# Fitting a minibinder to a surface of aromatic rings and charges

How does a small protein grip a site made mostly of loops, where oily rings lie beside charged groups and exposed backbone? Covering a ring shelters it from water, but covering a polar group carries a cost unless the binder offers it a partner. That is the problem posed by this carbohydrate-binding domain-containing protein from Verrucomicrobiota.

Target sequence: MQTSTLKKSVSLLLGLCFFATSALAQRVEVTADKPEFDDLQSPELGGNTGKKKWDPKDWLEVEVKLKLQAKPEPKDGFVDNLQIRWFVAVEDPVGKGYFLLEKDVTYVNIPVDEEVFASVYLAPSTIKRLTGGDRAGKQAVWGVAGEVTYNGTKVAEFSSKPTKEWWKSTKLARTDKFPLMSKGDTPFKFLWWDRYLQEQEGRR

Starting minibinder, 83 residues: MPPEEIVVLDVAIPMKYLKDGKIKYLVVFEYKNAKGVERQAVYISSNLEDVLAVKSGERYRARFEKRKLRGKPELQAVYIEKL

Co-folded model of the target and the binder:
Amino acid sequence: MQTSTLKKSVSLLLGLCFFATSALAQRVEVTADKPEFDDLQSPELGGNTGKKKWDPKDWLEVEVKLKLQAKPEPKDGFVDNLQIRWFVAVEDPVGKGYFLLEKDVTYVNIPVDEEVFASVYLAPSTIKRLTGGDRAGKQAVWGVAGEVTYNGTKVAEFSSKPTKEWWKSTKLARTDKFPLMSKGDTPFKFLWWDRYLQEQEGRR
Amino acid sequence: MPPEEIVVLDVAIPMKYLKDGKIKYLVVFEYKNAKGVERQAVYISSNLEDVLAVKSGERYRARFEKRKLRGKPELQAVYIEKL
């Protein structure tokens, strides 16, 4: 009596494991357009006073348009998270060659089947350090690129240059002198809310 | 002609910027449209007082159109009147 019950229990456990293995994994596909970069004047934030001297300055904006598709389609029409590792190659202001600037940004609540935008920036003081104040910030940029990751897997990349994965070149130097900033850390966080991906809040 | 909406504004943030050497004023705000969907829009004027008169928590009659702001599409209140 007890030996037949034991064999029956093993068969039931294997059957339950079979049901657990039938769950579908979600696959995310990303179409990324060629990125653009250009100078962009910041607005001045002010409610009821303009008493401080106002001297508007240009930021450099790097922007990409994306479109996501997911299979199976999410019921609410959203993907939870997406990461972009941004790359910007800038001219070394005092020597020959280039610096590679990097920034990781995590985005949340990404709608599927919609055109959405993401952006990173160089601040006016960074641009002045790059150009000596004699050129527009975009004139110091050789190229921009990014790698798009979903759940640890690269799902797209984008580049302003045709050279494959140029951001991986060992000839590009690293530096902390020219930080990239996410949109949420700039005055532009107050504009074009519906156009841009929502950034993950907090330290990252 | 897009229809007028009755809206209650939230998050009214006034700003200024230069366009072609001239100061423009704007206020960025949120509202719920007639379908209950959250929207963000701007009101732009050459007159600072017009922008400062637009306040969070008050009711307005407004007409919205998509127009470019700094080269990017943005929903704009091309007409706004306090009720």
């Amino acid at each position: 009596m007890q030996t037949s019950t034991l064999k029956k229990s093993v068969s039931l456990l294997l059957g339950l494991c079979f049901f657990a293995t039938s769950a579908l994994a979600q696959r995310v596909e990303v179409t990324a357009d060629k990125p653009e970069f250009d100078d962009l004047q910041s607005p001045e934030l002010g409610g009821n006073t303009g008493k401080k001297k106002w001297d508007p300055k240009d930021w450099l904006e790097v922007e990409v348009k994306l479109k996501l598709q997911a299979k199976p389609e999410p019921k609410d029409g959203f993907v939870d998270n997406l990461q972009i590792r941004w790359f910007v190659a800038v001219e070394d202001p005092v020597g020959k060659g280039y610096f590679l600037l990097e920034k990781d940004v995590t985005y949340v609540n990404i709608p599927v089947d919609e055109e959405v935008f993401a952006s990173v920036y160089l601040a006016p003081s960074t641009i002045k350090r790059l150009t000596g104040g004699d050129r527009a910030g975009k004139q110091a940029v050789w190229g921009v690129a990014g790698e798009v990751t979903y759940n640890g897997t690269k799902v797209a990349e984008f580049s302003s240059k045709p050279t494959k994965e140029w951001w991986k070149s060992t000839k590009l130097a690293r530096t902390d002198k020219f930080p990239l900033m996410s949109k949420g850390d700039t005055p532009f966080k107050f504009l074009w809310w519906d156009r841009y991906l929502q950034e993950q809040e907090g330290r990252r | 002609m897009p229809p007028e909406e009755i809206v209650v504004l939230d998050v009214a943030i006034p700003m200024k910027y230069l366009k072609d050497g001239k100061i423009k004023y704007l206020v960025v705000f949120e509202y719920k449209n007639a379908k209950g969907v959250e929207r963000q829009a701007v009101y732009i004027s050459s007159n600072l007082e017009d922008v400062l008169a637009v306040k969070s928590g008050e009711r307005y009659r407004a007409r919205f159109e998509k127009r470019k702001l700094r080269g990017k599409p943005e929903l704009q209140a091309v007409y706004i009147e306090k009720l």

Every structure and binding outcome here is predicted by computer, and none is measured. Each variant is built on the running best, initially the starting design, and compared with it.

## R39K and R70H

Binder R39, in strand 4, grazes target D194. Binder R70, in a loop, lies against target L40, Q41 and W192 and hydrogen-bonds to the Q41 backbone. Do R39K and R70H reduce the predicted affinity?

Prediction: No, they leave it about as it is, and the starting design stays.

K39 still grazes D194. H70 keeps L40 and W192 but loses Q41, and binder P14 leaves target G47. The arginine's hydrogen bond therefore seems to bring little net benefit.

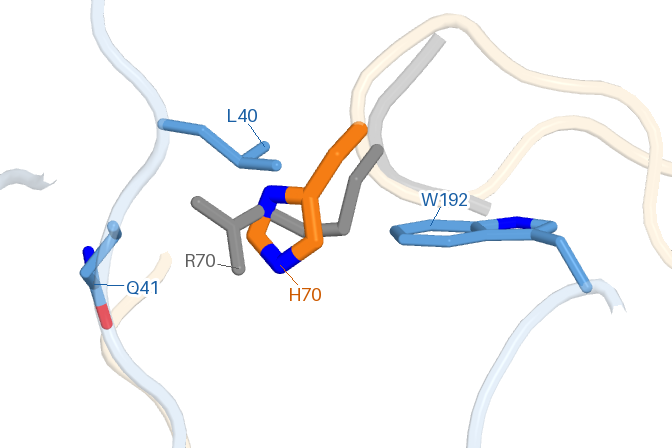
R70H, with the old side chain in gray, the new one in orange, and target L40, Q41 and W192 in blue. Each close-up shows one of several predicted models, with close polar atoms joined by dashes; the text follows the consensus of the predictions, so the two can differ.

## L69V

Binder L69, in strand 5, hydrogen-bonds through its backbone to target W192. How would you characterise the outcome of L69V?

Prediction: Greatly impaired binding.

The variant cannot be placed reliably on the target. Valine has the same backbone groups, so that bond alone does not explain the loss. A shorter side chain, branched close to the backbone, may change how the strand sits.

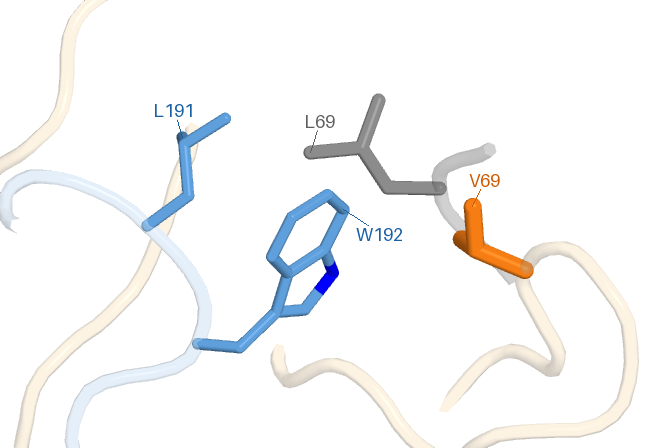
L69V laid onto the earlier design's pose, beside target L191 and W192.

## V28E

Binder V28, in strand 3, just reaches target F190. Is V28E bad news for binding?

Prediction: Yes, binding is expected to suffer badly.

No trustworthy arrangement of the complex emerges. Glutamate probably puts a charge into oily surroundings near F190, where it would shed water without finding a partner.

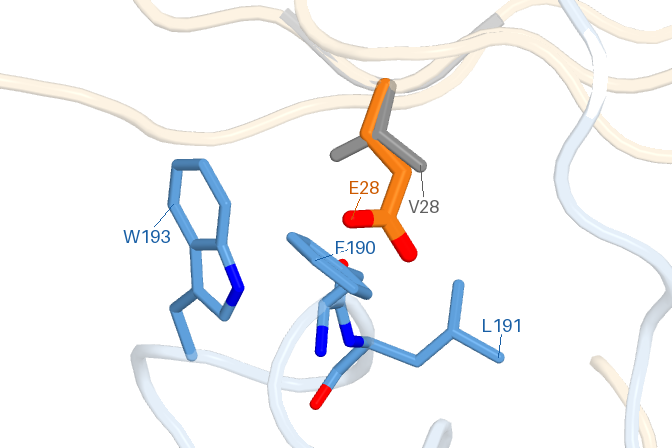
V28E laid onto the earlier design's pose, near target F190, L191 and W193.

## L26M and E74Y

Binder L26, in strand 3, brushes target L191. Binder E74, in strand 6, rests against target W192 and hydrogen-bonds to its backbone. Is binding gained or reduced with L26M and E74Y?

Prediction: Reduced, by a wide margin.

The binder's placement becomes uncertain. A bulky tyrosine may be unable to reproduce glutamate's hydrogen bond, although the methionine could also be responsible.

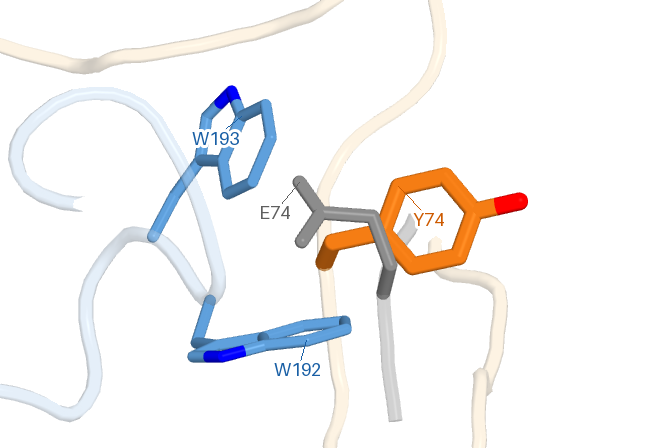
E74Y beside target W192 and W193.

## K16V and L69Y

Binder K16, in strand 2, pairs backbone to backbone with target E44 and lies against E44 and W54. Binder L69 makes its backbone bond to target W192. Is K16V with L69Y predicted to improve on the running best?

Prediction: No, it is a long step backward.

The modelled complex is too uncertain to read. Valine lacks lysine's long reach toward W54, and tyrosine may crowd strand 5, but the two effects cannot be separated.

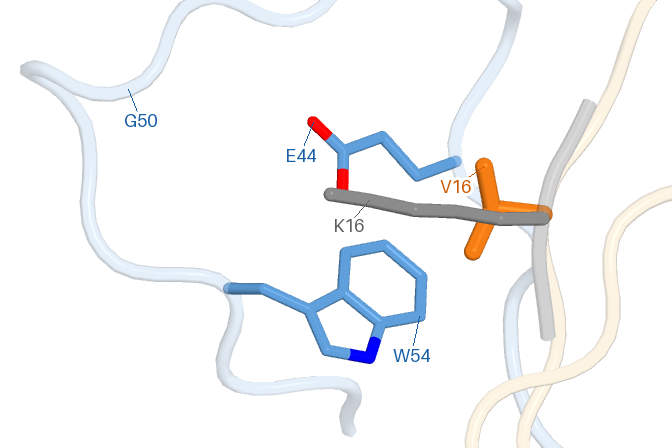
K16V with target E44, G50 and W54.

## L18Y and E74I

Binder L18, in strand 2, touches target W54 and P56, and its backbone bonds to Q41. Binder E74 bonds to the backbone of target W192. Is binding better after L18Y and E74I, or not?

Prediction: It is not. Computed binding is far worse.

No dependable binding position is found. Isoleucine's side chain cannot hydrogen-bond, and tyrosine may be too large for the space beside W54. Either could account for the loss.

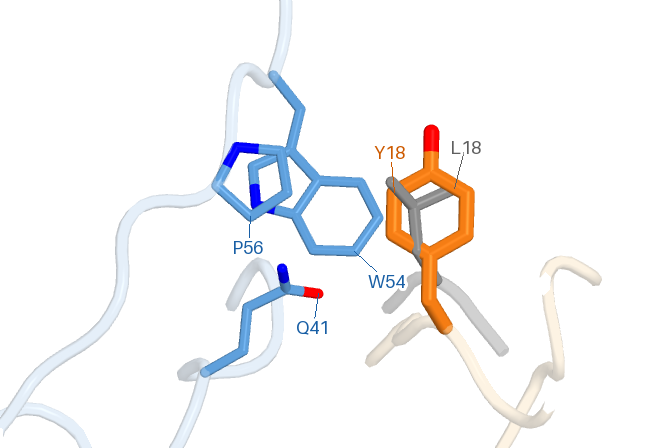
L18Y with target Q41, W54 and P56.

## M15I and L69M

Binder M15, in strand 2, nestles among target P43, L45, F190 and L191, while the backbone of binder L69 bonds to target W192. Do M15I and L69M reduce the predicted affinity?

Prediction: Yes, sharply.

The new contacts cannot be assigned with confidence. Flexible, unbranched M15 bridges two stretches of the target, and isoleucine may fall short of doing so. However, position 69 has already proved sensitive on its own.

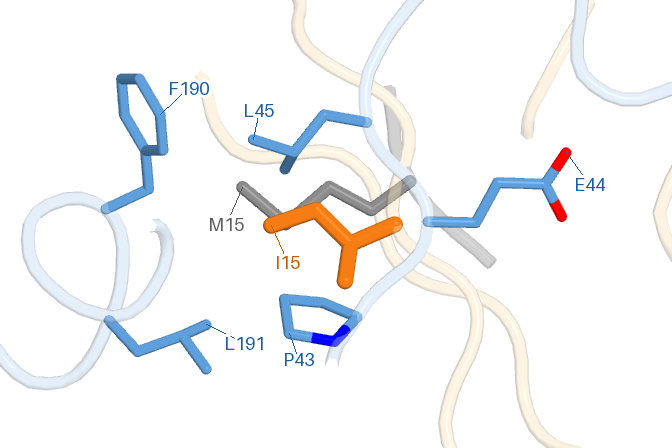
M15I among target P43, E44, L45, F190 and L191.

## R70M

The running best is still the starting design, whose R70 touches target L40, Q41 and W192 and bonds to the Q41 backbone. How would you characterise the outcome of R70M?

Prediction: Greatly improved binding. This variant becomes the running best.

M70 touches only W192. Elsewhere, binder L69 gains contact with target L191 and binder K72 settles against target Y196, while binder P14 loses its packing against target G46 and G47. Position 70 itself gives up contacts, so they do not explain the gain. A flexible, uncharged chain plausibly suits the tryptophan better and lets its neighbours settle, as the rigid, polar histidine may not.

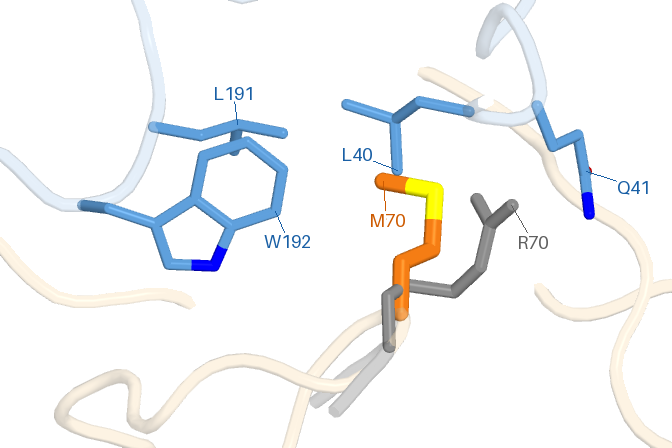
R70M with target L40, Q41, L191 and W192.

## Q40H and M70L

Binder Q40, in strand 4, lies against target W193 and now bonds to its backbone. Binder M70 touches target W192. Are Q40H and M70L bad news for binding?

Prediction: No, good news: modelled binding rises, and both replacements are carried forward.

H40 touches and hydrogen-bonds to W193, and L70 reaches target Q41 as well as W192. Binder K16 gains a salt bridge with target E44, while binder E30 leaves W193. Leucine may preserve the oily contact with less flexibility to surrender, but neither replacement can claim the gain alone.

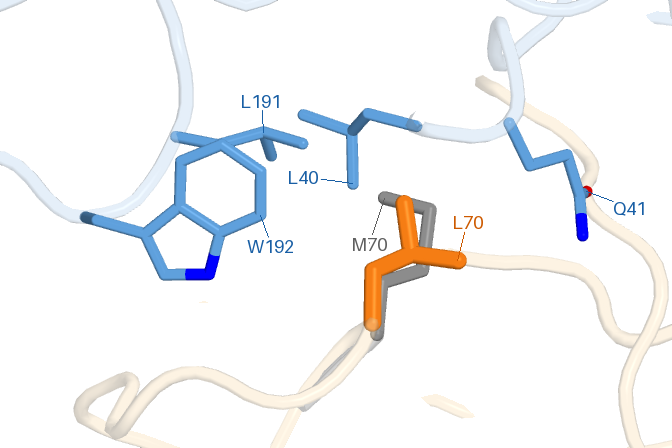
M70L with target L40, Q41, L191 and W192.

## L70Y and K72H

Binder L70 touches target Q41 and W192. Binder K72, in strand 6, forms salt bridges with target E61 and E63, bonds to Y196, and lies along W192, Y196 and the like-charged R195. Is binding gained or reduced with L70Y and K72H?

Prediction: Reduced, and severely.

Y70 spreads across target L40, Q41, P43, L191 and W192. H72 hydrogen-bonds to E61 and Y196, but the salt bridges vanish. Binder K16 also loses its salt bridge, and binder L18 its bond to Q41. Histidine is short and mostly neutral, so the missing charge is a likely cause, perhaps compounded by tyrosine's bulk.

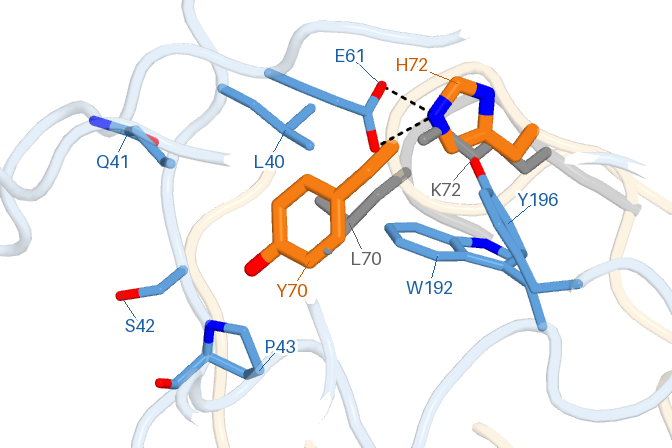
L70Y and K72H with target L40, Q41, P43, E61, W192 and Y196.

## K72E

Binder K72 pairs with target E61 and E63 but also sits near the positive R195. Is reversing its charge with K72E predicted to improve on the running best?

Prediction: No, it is a large step backward.

E72 forms a salt bridge with R195 and stays against target W192, but now faces E61 and E63 with like charge. The salt bridge from binder K16 disappears too. The acidic pair appears to matter more than the arginine.

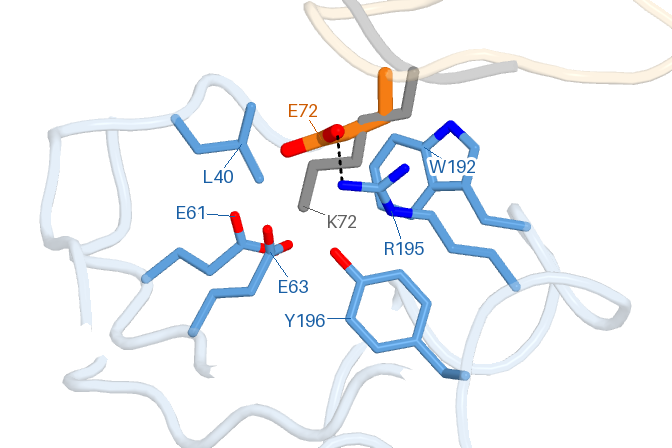
K72E with target E61, E63, W192, R195 and Y196.

## I13P and V28A

Binder I13, in a loop, and V28, in strand 3, both rest against target F190 in the running best. Is binding better after I13P and V28A, or not?

Prediction: Better, yes. This variant becomes the running best.

Both smaller residues keep contact with F190, and binder A12 joins them. Binder M15 also reaches target E44, and binder Y17 reaches target P43. Proline may stiffen the loop while alanine makes room for the ring, though their separate contributions are unknown. Unlike glutamate, alanine keeps position 28 nonpolar.

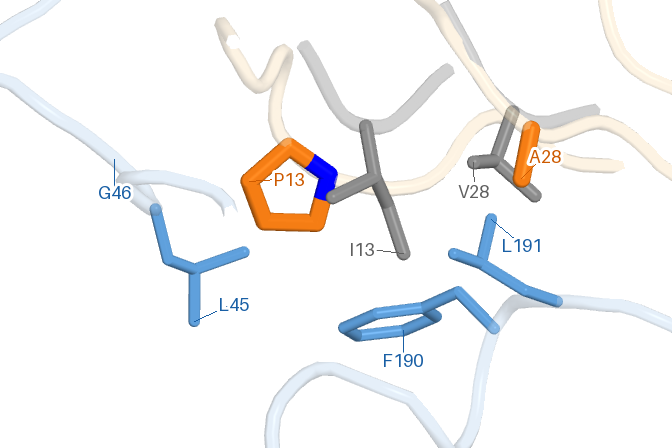
I13P and V28A with target L45, G46, F190 and L191.

## L18V and E74M

Binder L18 now touches target P56 and keeps its backbone bond to Q41. Binder E74 meets target L191 and W192 and bonds to the W192 backbone. Do L18V and E74M reduce the predicted affinity?

Prediction: Yes, they reduce it.

V18 keeps leucine's contacts and adds target W54, though binder Y17 leaves target P43. M74 retains the packing but loses the hydrogen bond. That bond is a reasonable suspect, although valine may share the blame.

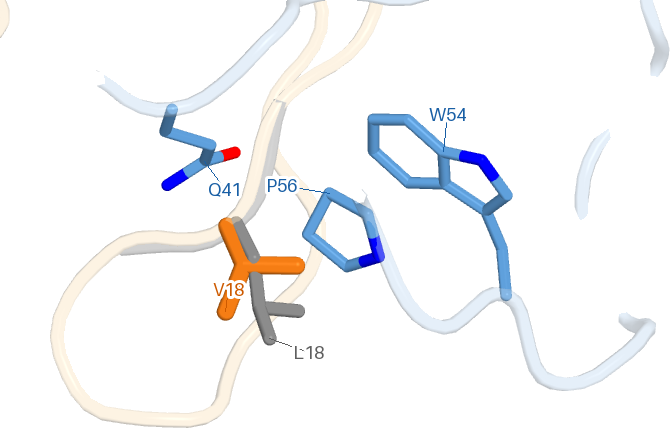
L18V with target Q41, W54 and P56.

## L70Y and E74L

Binder L70 and E74 both meet target W192, with L70 also touching Q41, and E74 touching L191 and bonding to the W192 backbone. How would you characterise the outcome of L70Y with E74L?

Prediction: Impaired binding.

Y70 adds target L40 and F188 and a bond to the Q41 backbone. L74 keeps only its packing against W192, and the hydrogen bonds to that residue from binder positions 69 and 74 are both lost. Broader contact apparently fails to repay them, though neither replacement is tested alone.

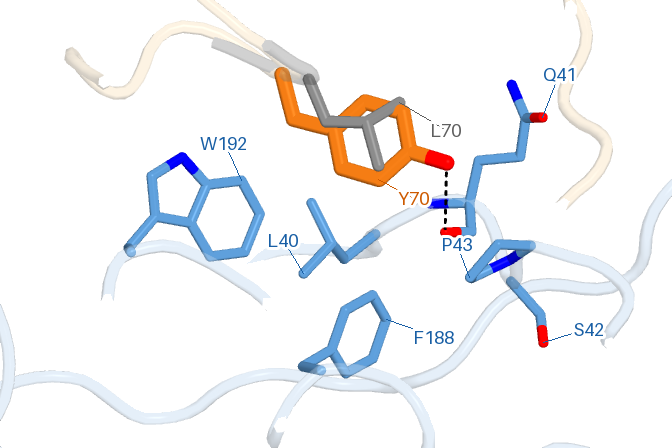
L70Y with target L40, Q41, S42, P43, F188 and W192.

## K72F

Binder K72 runs alongside the target's aromatic W192 and Y196 and pairs with E61 and E63. Is K72F bad news for binding?

Prediction: Yes, computed binding suffers.

F72 lies against target L40, E61, W192 and R195, without the salt bridges or the bond to Y196. The loss is milder than with K72E on the previous running best, which fits the idea that removing an attraction costs less than turning it into repulsion.

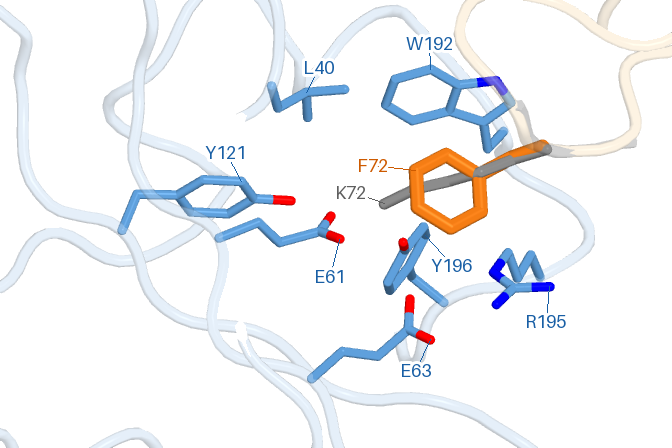
K72F with target L40, E61, E63, Y121, W192, R195 and Y196.

## H40L and K72F

Binder H40 rests against target W193, and binder K72 pairs with target E61 and E63. Is binding gained or reduced with H40L and K72F?

Prediction: Greatly reduced.

The binder has no reliable placement. Since K72F alone costs less on the same running best, H40L seems to add harm, at least in this pairing. Histidine's flat, polar ring may suit W193 better than leucine does.

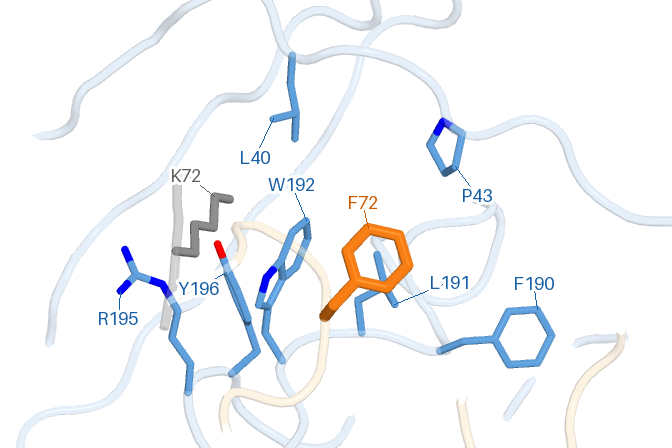
K72F laid onto the earlier design's pose, with target L40, P43, F190, L191, W192, R195 and Y196.

## The overall best design

The best design carries I13P, V28A, Q40H and R70L, the last reached by way of methionine. It is predicted to bind far better than the start, and its interface is modelled with confidence.

Final sequence: MPPEEIVVLDVAPPMKYLKDGKIKYLVAFEYKNAKGVERHAVYISSNLEDVLAVKSGERYRARFEKRKLLGKPELQAVYIEKL

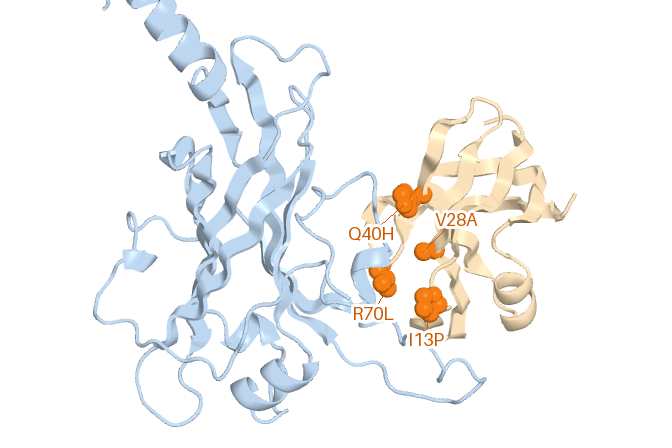
The whole final complex, with the target in pale blue, the binder in pale orange, and side chains that differ from the start as orange spheres.

## What does this target want?

Around target W192, the predictions favor a medium-sized, oily side chain at binder position 70, leucine at 69, and lysine at 72 to meet target E61 and E63. Single replacements support each of these choices. Glutamate at binder position 74, bonding to the W192 backbone, and histidine at 40, against target W193, also appear preferred, on the evidence of paired replacements.

Around target F190, the predictions favor small nonpolar residues such as binder P13 and A28. Binder M15 bridges that ring and the target's P43 to L45 stretch, while the backbones of binder P14, K16 and L18 bond to target G46, E44 and Q41.

The predictions argue against a negative charge at binder position 28 or 72, valine at 69 and phenylalanine at 72. Less certainly, they disfavor tyrosine at 70, hydrophobic replacements at 74, and changes to M15, K16 or L18. They favor covering the target's rings while keeping the neighbouring salt bridges and the hydrogen bonds to W192 intact.